Designing an antibody Fv against a Lachnospiraceae ubiquitin-like domain-containing protein

The target is a ubiquitin-like domain-containing protein from Lachnospiraceae, possibly just one domain of it.

Target sequence: MKITITFKNGNTGESYDIAMDSRQRIETTLRVMKENLPGSMEGIGDRPQLRSDRTGRRLSEQSTYEESHIYTGDILLVSGEKDKK

Starting design: VH: QVQLQQSGPRLVRPSQTLSLTCAISGDSITSSRVSWSWIRQSPSRGLEWLGRTAYRSKWRNDYAVSVKSRITVNPDTSRNQFTLQLNSVTPEDTALYYCARATFDPSVIFNRIFDYWGQGTLVTVSS VL: QSALTQPASVSGSPGQSITISCTGTSSVVEYLNFLNWYQQHPDKAPKVLLYEVSKRPSGVSSRFSGSKSGNTASLTISGLQAEDQADYHCSSVDDDNRPVFGGGTKLTVL

Structure prediction before any mutation:
Amino acid sequence: MKITITFKNGNTGESYDIAMDSRQRIETTLRVMKENLPGSMEGIGDRPQLRSDRTGRRLSEQSTYEESHIYTGDILLVSGEKDKK
Amino acid sequence: QVQLQQSGPRLVRPSQTLSLTCAISGDSITSSRVSWSWIRQSPSRGLEWLGRTAYRSKWRNDYAVSVKSRITVNPDTSRNQFTLQLNSVTPEDTALYYCARATFDPSVIFNRIFDYWGQGTLVTVSS
Amino acid sequence: QSALTQPASVSGSPGQSITISCTGTSSVVEYLNFLNWYQQHPDKAPKVLLYEVSKRPSGVSSRFSGSKSGNTASLTISGLQAEDQADYHCSSVDDDNRPVFGGGTKLTVL
């Protein structure tokens, strides 16, 4: 099913409205955003932290949007690694 | 109006490198919402995407798995053109070769629409 | 062995409606909402006919329509005309965002 979500960079605060099939793995979105809109992944690095803004739940990039219960209008919050240095 | 003009040799011997050039008019090779591809067509394989180059803050290339060990796509900003190099060709590389522009829309990041095509170059690989 | 499967040929008579199918395998099924159709006349480059399943570019006749059900996209040509005789290609992307084409369908107008 086609869904439209907000991709939000939690490090920069920038947001992007994007569409995909709900059966797509979240990792595919991350790869395509990095390749085609590299500013969208600024400050996130190789270990993204994924969260649903609506539920607050952590998400696996290996899961699909359908498996993660992400629907049209939801915000996918993507952040960089933990900064406890 | 965007036009893609192809050039290059039509006969290549096995084990040599196939080289083709695509000159762009009416657009810039560095345009941010497009990519520049090589596609070939044969009776046995139909249309087959080979690779692309795109400017996204820097040059970014992507190649089909079937040819990635042999292919290079090189942009040339000073001449507003891009080239295909396909190394170590065999008769199975005989095809009609096209260059093409694809559009990219951030809101539909998985859609690739090939909206302008070169005239095609029939390349024969034969001894 | 293409990830998008089309019939090799379809035929119809002037005035009829015909449908050309494009069926995705597991490697592309999640991208069929972004499938495009290209028309290619003999000795010419393909040109975009439909994009995003059913959207028509400016200048494309409303006789061309597209739909999707399950794993199959369909191109329908109503009021078939002699100039519709051409090759038709469907295209989508794979999981690495690389273009994939169907094998092509030759439409013959009898």
């Amino acid at each position: 099913m086609k869904i439209t979500i907000t991709f939000k960079n939690g490090n920069t605060g920038e947001s992007y409205d994007i569409a995909m099939d709900s059966r797509q793995r979240i990792e595919t979105t991350l790869r395509v955003m990095k390749e085609n809109l590299p500013g969208s992944m600024e400050g996130i690095g190789d270990r993204p932290q994924l969260r649903s803004d609506r539920t607050g739940r952590r998400l696996s990039e290996q899961s699909t949007y359908e498996e993660s219960h992400i629907y049209t209008g939801d915000i996918l919050l993507v952040s960089g690694e933990k900064d406890k240095k | 109006q965007v036009q893609l003009q192809q050039s290059g040799p039509r006969l290549v011997r096995p084990s040599q490198t196939l080289s083709l050039t695509c000159a762009i008019s009416g657009d810039s090779i560095t345009s941010s919402r497009v990519s520049w591809s090589w596609i070939r067509q044969s009776p046995s394989r139909g249309l087959e995407w080979l690779g692309r180059t795109a400017y996204r803050s820097k040059w970014r290339n992507d190649y089909a798995v079937s040819v990635k060990s042999r292919i290079t796509v090189n942009p040339d900003t000073s001449r507003n053109q891009f080239t295909l190099q396909l190394n170590s060709v065999t008769p199975e590389d005989t095809a009609l070769y096209y260059c093409a522009r694809a559009t990219f829309d951030p809101s539909v990041i998985f859609n690739r629409i090939f909206d302008y095509w070169g005239q095609g170059t029939l390349v024969t690989v034969s001894s | 062995q293409s990830a998008l499967t089309q019939p090799a040929s379809v035929s119809g008579s002037p005035g009829q409606s015909i449908t050309i199918s494009c069926t995705g395998t597991s490697s592309v099924v999640e991208y069929l909402n972004f499938l495009n159709w290209y028309q290619q006349h003999p000795d010419k480059a393909p040109k975009v006919l439909l994009y995003e399943v059913s959207k028509r570019p400016s200048g494309v006749s409303s006789r061309f329509s597209g739909s999707k059900s399950g794993n199959t996209a369909s191109l329908t040509i109503s009021g078939l005309q002699a100039e519709d005789q051409a090759d038709y290609h469907c295209s989508s992307v794979d999981d690495d965002n690389r273009p994939v084409f169907g094998g092509g369908t030759k439409l013959t107008v009898l």

Every structure and binding outcome described here comes from computation rather than experiment.

Q: Round 1 makes H:Phe104Asn + H:Pro106Val + H:Phe110Met + L:Asn33Trp (H: and L: mark the binder's heavy and light chains, each numbered sequentially; target residues have no prefix). H:Phe104 rests against Asn36 and Leu37, H:Pro106 against Leu37, and H:Phe110 against Met20, Gln24 and Val32, while L:Asn33 hydrogen-bonds to Asp21. How do these mutations affect recognition of the target?

A: Predicted recognition suffers, so the starting design remains the parent, meaning the best design so far. The variant has no reliable placement on the target. Losing two aromatic rings may cost packing, but no single mutation can be blamed.

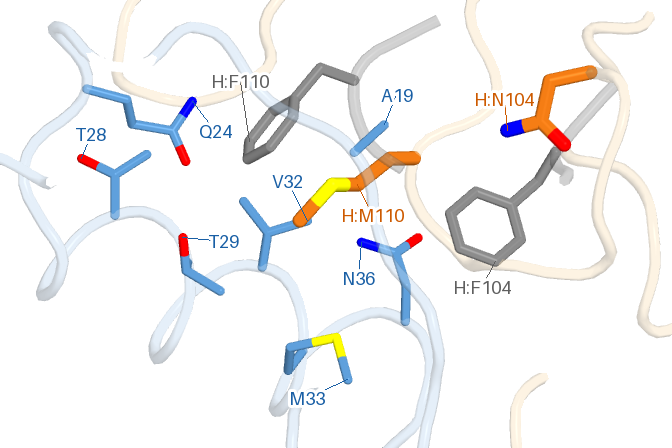
H:Phe110Met and H:Phe104Asn are overlaid on the parent's pose near Gln24, Val32 and Asn36, with old side chains gray, new ones orange and target residues blue. In every panel, a dashed line is a polar contact in that particular model; the text follows the consensus of the predictions, so the two can differ.

Q: Round 2 makes H:Ser57Ala + H:Arg60Tyr + H:Ser107Asn + H:Arg112Ser. H:Ser57 grazes Pro38 and H:Arg60 leans on it, H:Ser107 shares a backbone-to-backbone hydrogen bond with Ala19, and H:Arg112 hydrogen-bonds to Asn36. What is the call: keep, cut, or indifferent?

A: Cut; predicted binding worsens. The modelled complex is too uncertain to show new contacts. Serine is probably too short to replace arginine's bond to Asn36, though any of the four mutations could contribute.

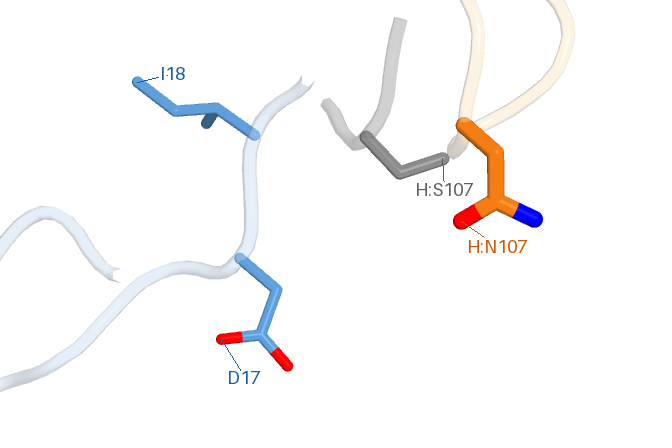
H:Ser107Asn is overlaid on the parent's pose beside Asp17 and Ile18.

Q: Round 3 makes L:Phe34Leu, replacing a ring that lies against Ala19 and Met20 on a target strand. Does it weaken predicted binding?

A: Yes, it does, and the parent stays. No dependable binding arrangement emerges. Since leucine is also hydrophobic, the strand seems to call for phenylalanine's size or flat shape as well.

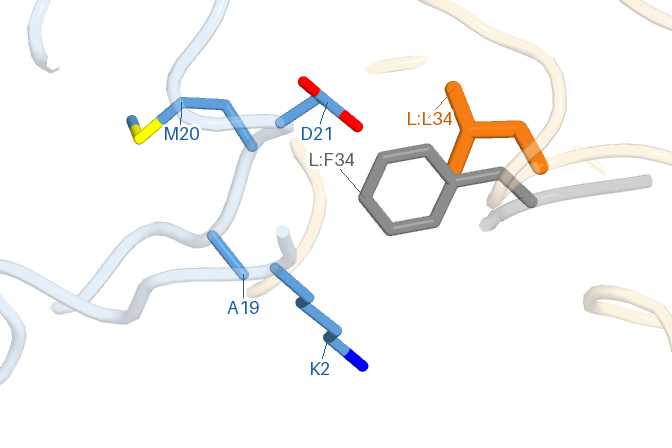
L:Phe34Leu is shown with Lys2, Ala19, Met20 and Asp21.

Q: Round 4 makes L:Glu30Leu in CDR-L1, where the glutamate only brushes Asp21, Arg23 and Gln24. Could you help me understand the effect on recognition?

A: Predicted recognition improves greatly, and this variant becomes the parent. Leucine settles against all three residues, although the hydrogen bond from L:Asn33 to Asp21 and the salt bridge from L:Glu52 to Lys2 disappear. The gain probably comes from covering the carbon portions of these polar side chains and removing a negative charge near Asp21.

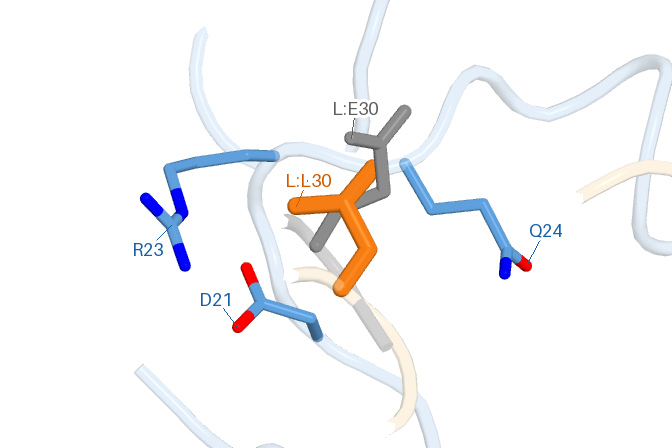
L:Glu30Leu is shown with Asp21, Arg23 and Gln24.

Q: Round 5 makes L:Asn97Tyr in CDR-L3, where the asparagine sits against Val32 on the target's helix. Keep, cut, or indifferent?

A: Cut; predicted binding is far worse. Tyrosine still meets Val32, and the L:Glu52 salt bridge to Lys2 returns, but Gln24 loses both its packing with L:Leu30 and a hydrogen bond from L:Tyr31. The bulky ring may shift the light chain enough to loosen those contacts.

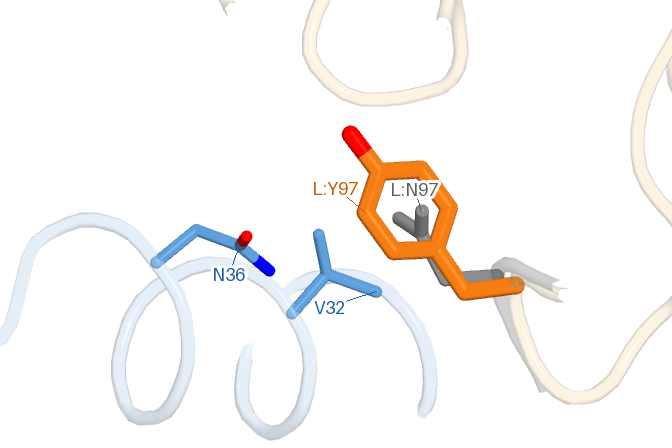
L:Asn97Tyr is shown with Val32 and Asn36.

Q: Round 6 makes H:Phe104His in CDR-H3, where the phenylalanine covers Asn36 and Leu37. Is binding expected to weaken?

A: Yes, the prediction is much worse, and the mutation is dropped. The variant cannot be placed with confidence. Histidine is aromatic but smaller and more polar, which suggests that the end of the helix prefers a large nonpolar partner.

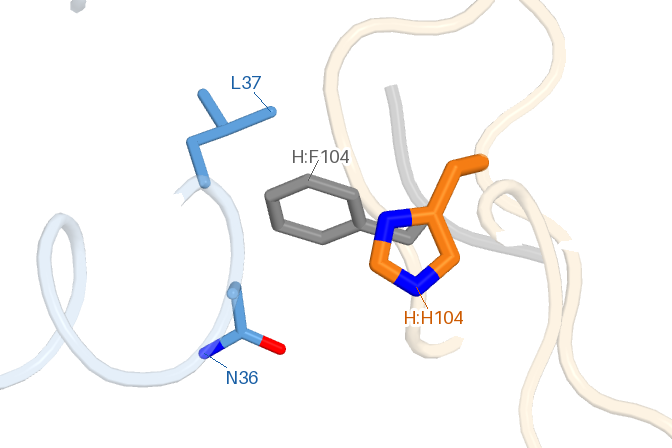
H:Phe104His is overlaid on the parent's pose beside Asn36 and Leu37.

Q: Round 7 makes L:Val29Ala in CDR-L1, where the valine has only glancing contact with Arg23. What happens to recognition?

A: It is predicted to improve, and the mutation joins the parent. Alanine still only skims Arg23, but in the other chain H:Arg33 gains packing with Leu37, and H:Ile109 with Asn36 and Leu37. The smaller side chain may let the whole Fv seat itself differently.

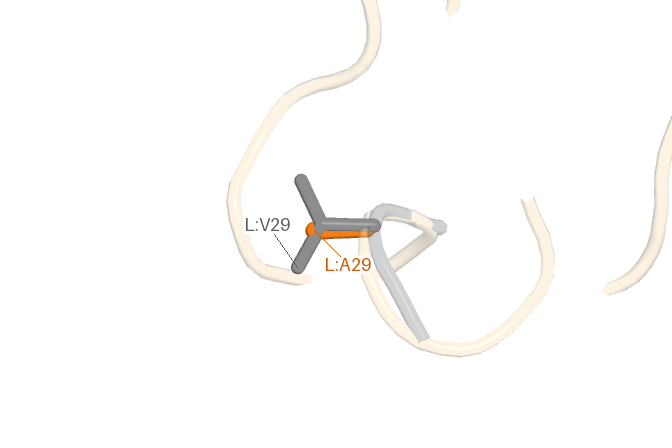
L:Val29Ala is shown, with no target residue near enough to draw.

Q: Round 8 makes L:Leu35Val at a CDR-L1 position with no consistent target contact. Would you keep it, cut it, or call it indifferent?

A: Cut it; computed binding worsens sharply. Valine also stays off the target. H:Arg33 loses Leu37, while L:Glu52 regains its salt bridge to Lys2. These shifts hardly explain so large a loss; perhaps the leucine supports the loop that presents its neighbor, L:Phe34.

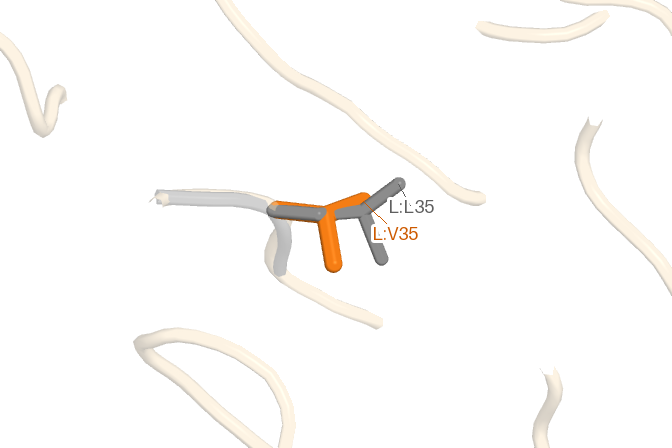
L:Leu35Val is shown, with no target residue within drawing range.

Q: Round 9 makes H:Arg33Met + H:Ser107His + H:Phe110Ile + L:Phe34Ile. H:Arg33 touches Leu37, H:Ser107 pairs its backbone with that of Ala19, H:Phe110 contacts Met20, Gln24 and Val32, and L:Phe34 covers Ala19 and Met20. Does the set weaken predicted binding?

A: Yes, severely, and the parent stands. No trustworthy complex is obtained. Branched isoleucines may fit poorly where two flat rings lie, but their effects cannot be separated from those of the other mutations.

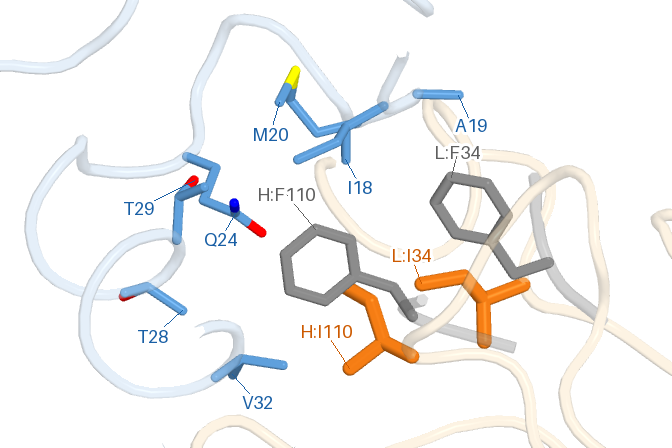
H:Phe110Ile and L:Phe34Ile are overlaid on the parent's pose near Ala19, Met20, Gln24 and Val32.

Q: Round 10 makes H:Phe104Gly, at the ring that meets Asn36 and Leu37. I wonder how this affects recognition?

A: Predicted recognition suffers greatly, so phenylalanine stays. The variant's position on the target is unresolved. Glycine offers no side chain and may make CDR-H3 floppier. Together with the histidine result, this points to a need for hydrophobic bulk here.

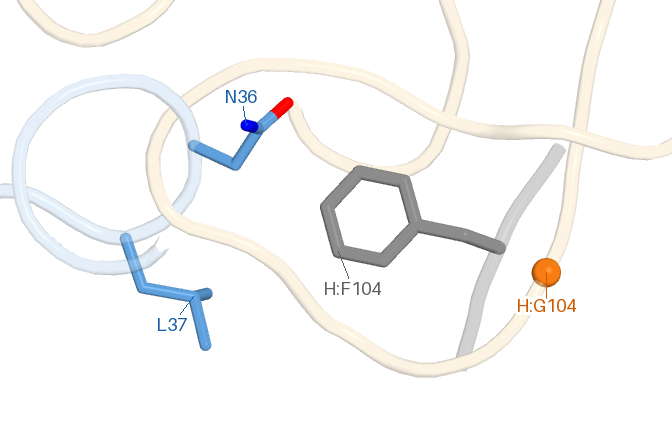
H:Phe104Gly is overlaid on the parent's pose beside Asn36 and Leu37.

Q: Round 11 makes H:Phe110Gln in CDR-H3, where the ring spans Met20, Gln24 and Val32. Give me a call: keep, cut, or indifferent?

A: Cut; modelled binding is far worse. Glutamine merely grazes Gln24, Thr28 and Val32. H:Ile109 also loses Asn36 and Leu37, and L:Tyr31 loses its hydrogen bond to Gln24. A flexible polar amide probably cannot anchor this partly hydrophobic patch, so the surrounding contacts slip too.

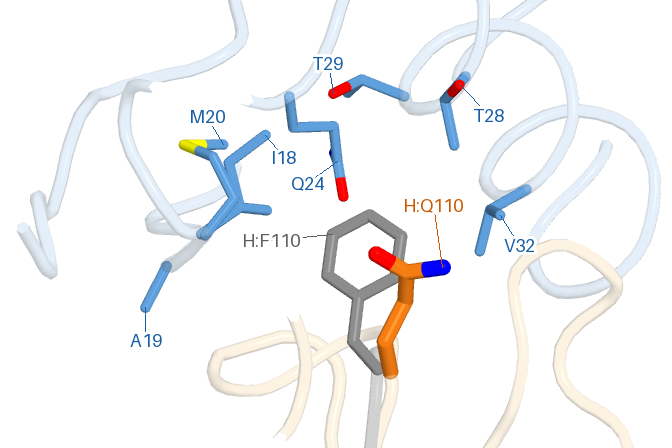
H:Phe110Gln is shown with Met20, Gln24, Thr28 and Val32.

Q: Round 12 makes L:Val93Thr in CDR-L3, where the valine has no lasting contact with the target. Does it weaken binding?

A: No, it is predicted to strengthen it, and the mutation is carried forward. Threonine adds a hydroxyl while keeping valine's branched shape. It makes no regular target contact either, and the L:Tyr31 hydrogen bond to Gln24 is lost, so the contacts leave this gain unexplained.

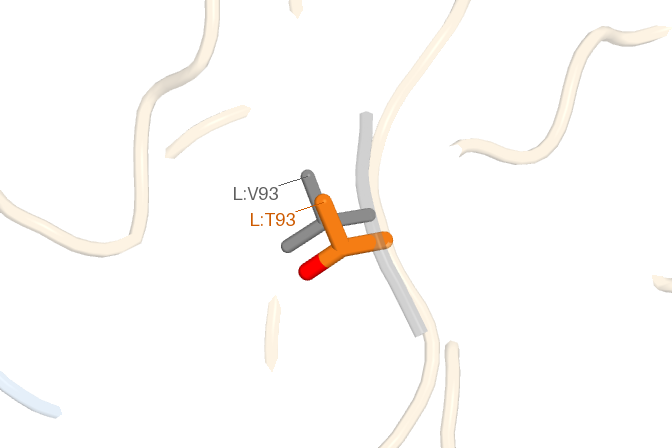
L:Val93Thr is shown, with no target residue close enough to appear.

Q: Round 13 makes H:Arg33Phe + H:Thr103Ser + L:Asn33Asp + L:Pro57Ala. In this parent H:Arg33 only brushes Leu37, L:Asn33 rests against Lys2, and the other two have no persistent target contact. What is the effect on recognition?

A: Predicted recognition improves, and all four mutations enter the parent. H:Phe33 packs against Leu37, L:Asp33 stays on Lys2 but brings a like charge near Asp21, and H:Ser103 and L:Ala57 remain off the target. Elsewhere, L:Leu30 picks up Asp21, L:Phe34 reaches Lys2, L:Tyr31 trades packing for a hydrogen bond with Gln24, and H:Pro106 loses Leu37. The new ring plausibly helps, but this round isolates no single cause.

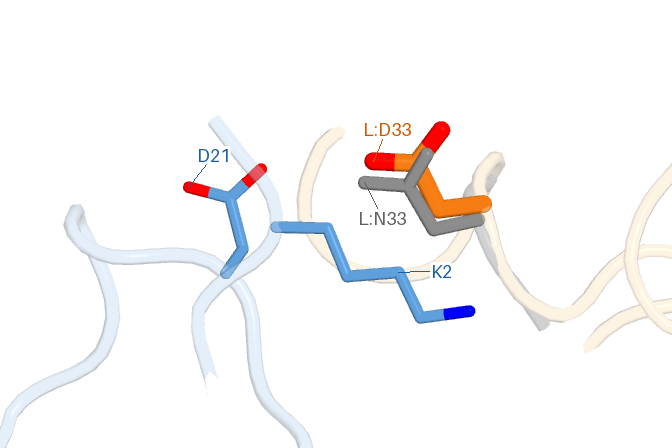
L:Asn33Asp is shown with Lys2 and Asp21.

Q: Round 14 makes H:Arg56Asn in CDR-H2. The arginine hydrogen-bonds to the backbone of Asn36 and lies along Asn36 and Pro38. Keep, cut, or indifferent?

A: Indifferent; predicted binding is about flat, and the parent retains arginine. Asparagine bonds to the backbone of Glu35 instead and packs with Glu35, Asn36 and Pro38. One backbone hydrogen bond apparently substitutes for the other, with little need for a positive charge.

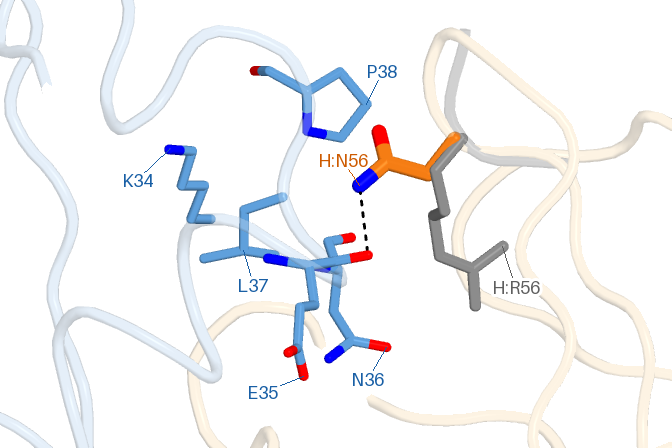
H:Arg56Asn is shown with target residues Lys34 through Pro38.

Q: Round 15 makes H:Phe33Thr in CDR-H1, where the ring leans on Leu37. Does it weaken predicted binding?

A: Yes, it does, and phenylalanine stays. Threonine keeps no stable hold on the target, probably because it is too short to reach Leu37. This supports a role for the ring, without proving that it accounts for the gain in round 13.

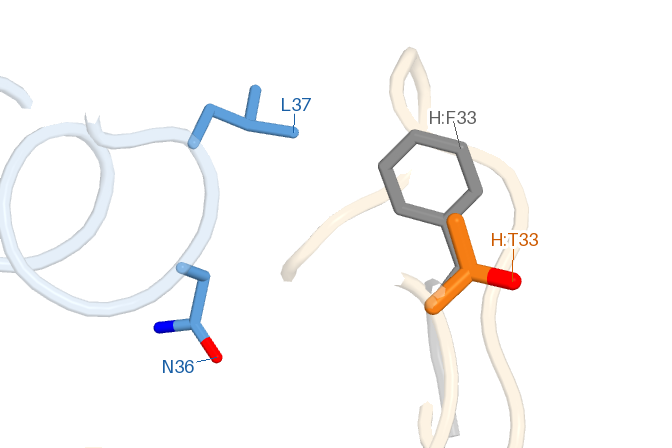
H:Phe33Thr is shown with Asn36 and Leu37.

The best design overall comes from round 13 and carries H:Arg33Phe + H:Thr103Ser + L:Val29Ala + L:Glu30Leu + L:Asn33Asp + L:Pro57Ala + L:Val93Thr. Its interface is modelled with confidence, and it is predicted to bind far better than the starting design.

Final design: VH: QVQLQQSGPRLVRPSQTLSLTCAISGDSITSSFVSWSWIRQSPSRGLEWLGRTAYRSKWRNDYAVSVKSRITVNPDTSRNQFTLQLNSVTPEDTALYYCARASFDPSVIFNRIFDYWGQGTLVTVSS VL: QSALTQPASVSGSPGQSITISCTGTSSVALYLDFLNWYQQHPDKAPKVLLYEVSKRASGVSSRFSGSKSGNTASLTISGLQAEDQADYHCSSTDDDNRPVFGGGTKLTVL

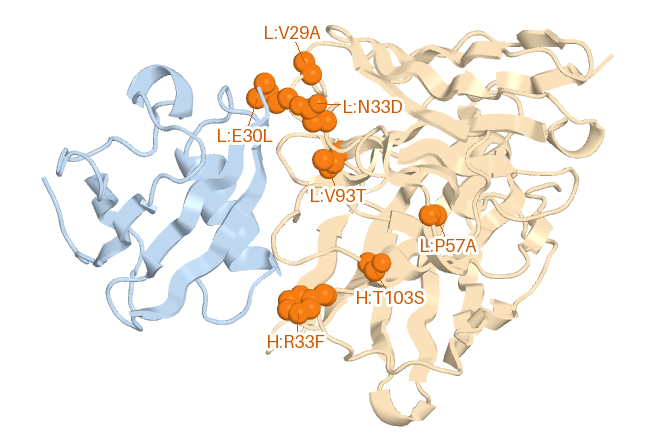
The final complex shows the target in pale blue and the binder in pale orange, with side chains that differ from the start as orange spheres.

Against this target, the predictions favor hydrophobic side chains that cover the strand, the helix and their adjoining loops. These are phenylalanines at H:104 on Asn36, H:110 on Gln24 and Val32, H:33 on Leu37, and L:34 on Lys2, Ala19 and Met20, plus leucine at L:30 against Asp21, Arg23 and Gln24. With little or no direct contact, alanine at L:29, leucine at L:35 and threonine at L:93 are each preferred to valine. At H:56, either arginine or asparagine can hydrogen-bond to the target's backbone.

The modelled interface also uses residues never varied on their own. H:Ile109 fits against Ile18, Val32, Met33 and Leu37, the backbone of H:Ser107 pairs with Ala19, H:Arg112 bonds to Asn36, and the acidic L:Asp95 and L:Asp96 engage Arg31.

The predictions argue against smaller or more polar replacements for the four phenylalanines, glutamate at L:30 and bulky tyrosine at L:97. They also give no reason to sacrifice packing for the salt bridge to Lys2, which returns in two variants that fare far worse.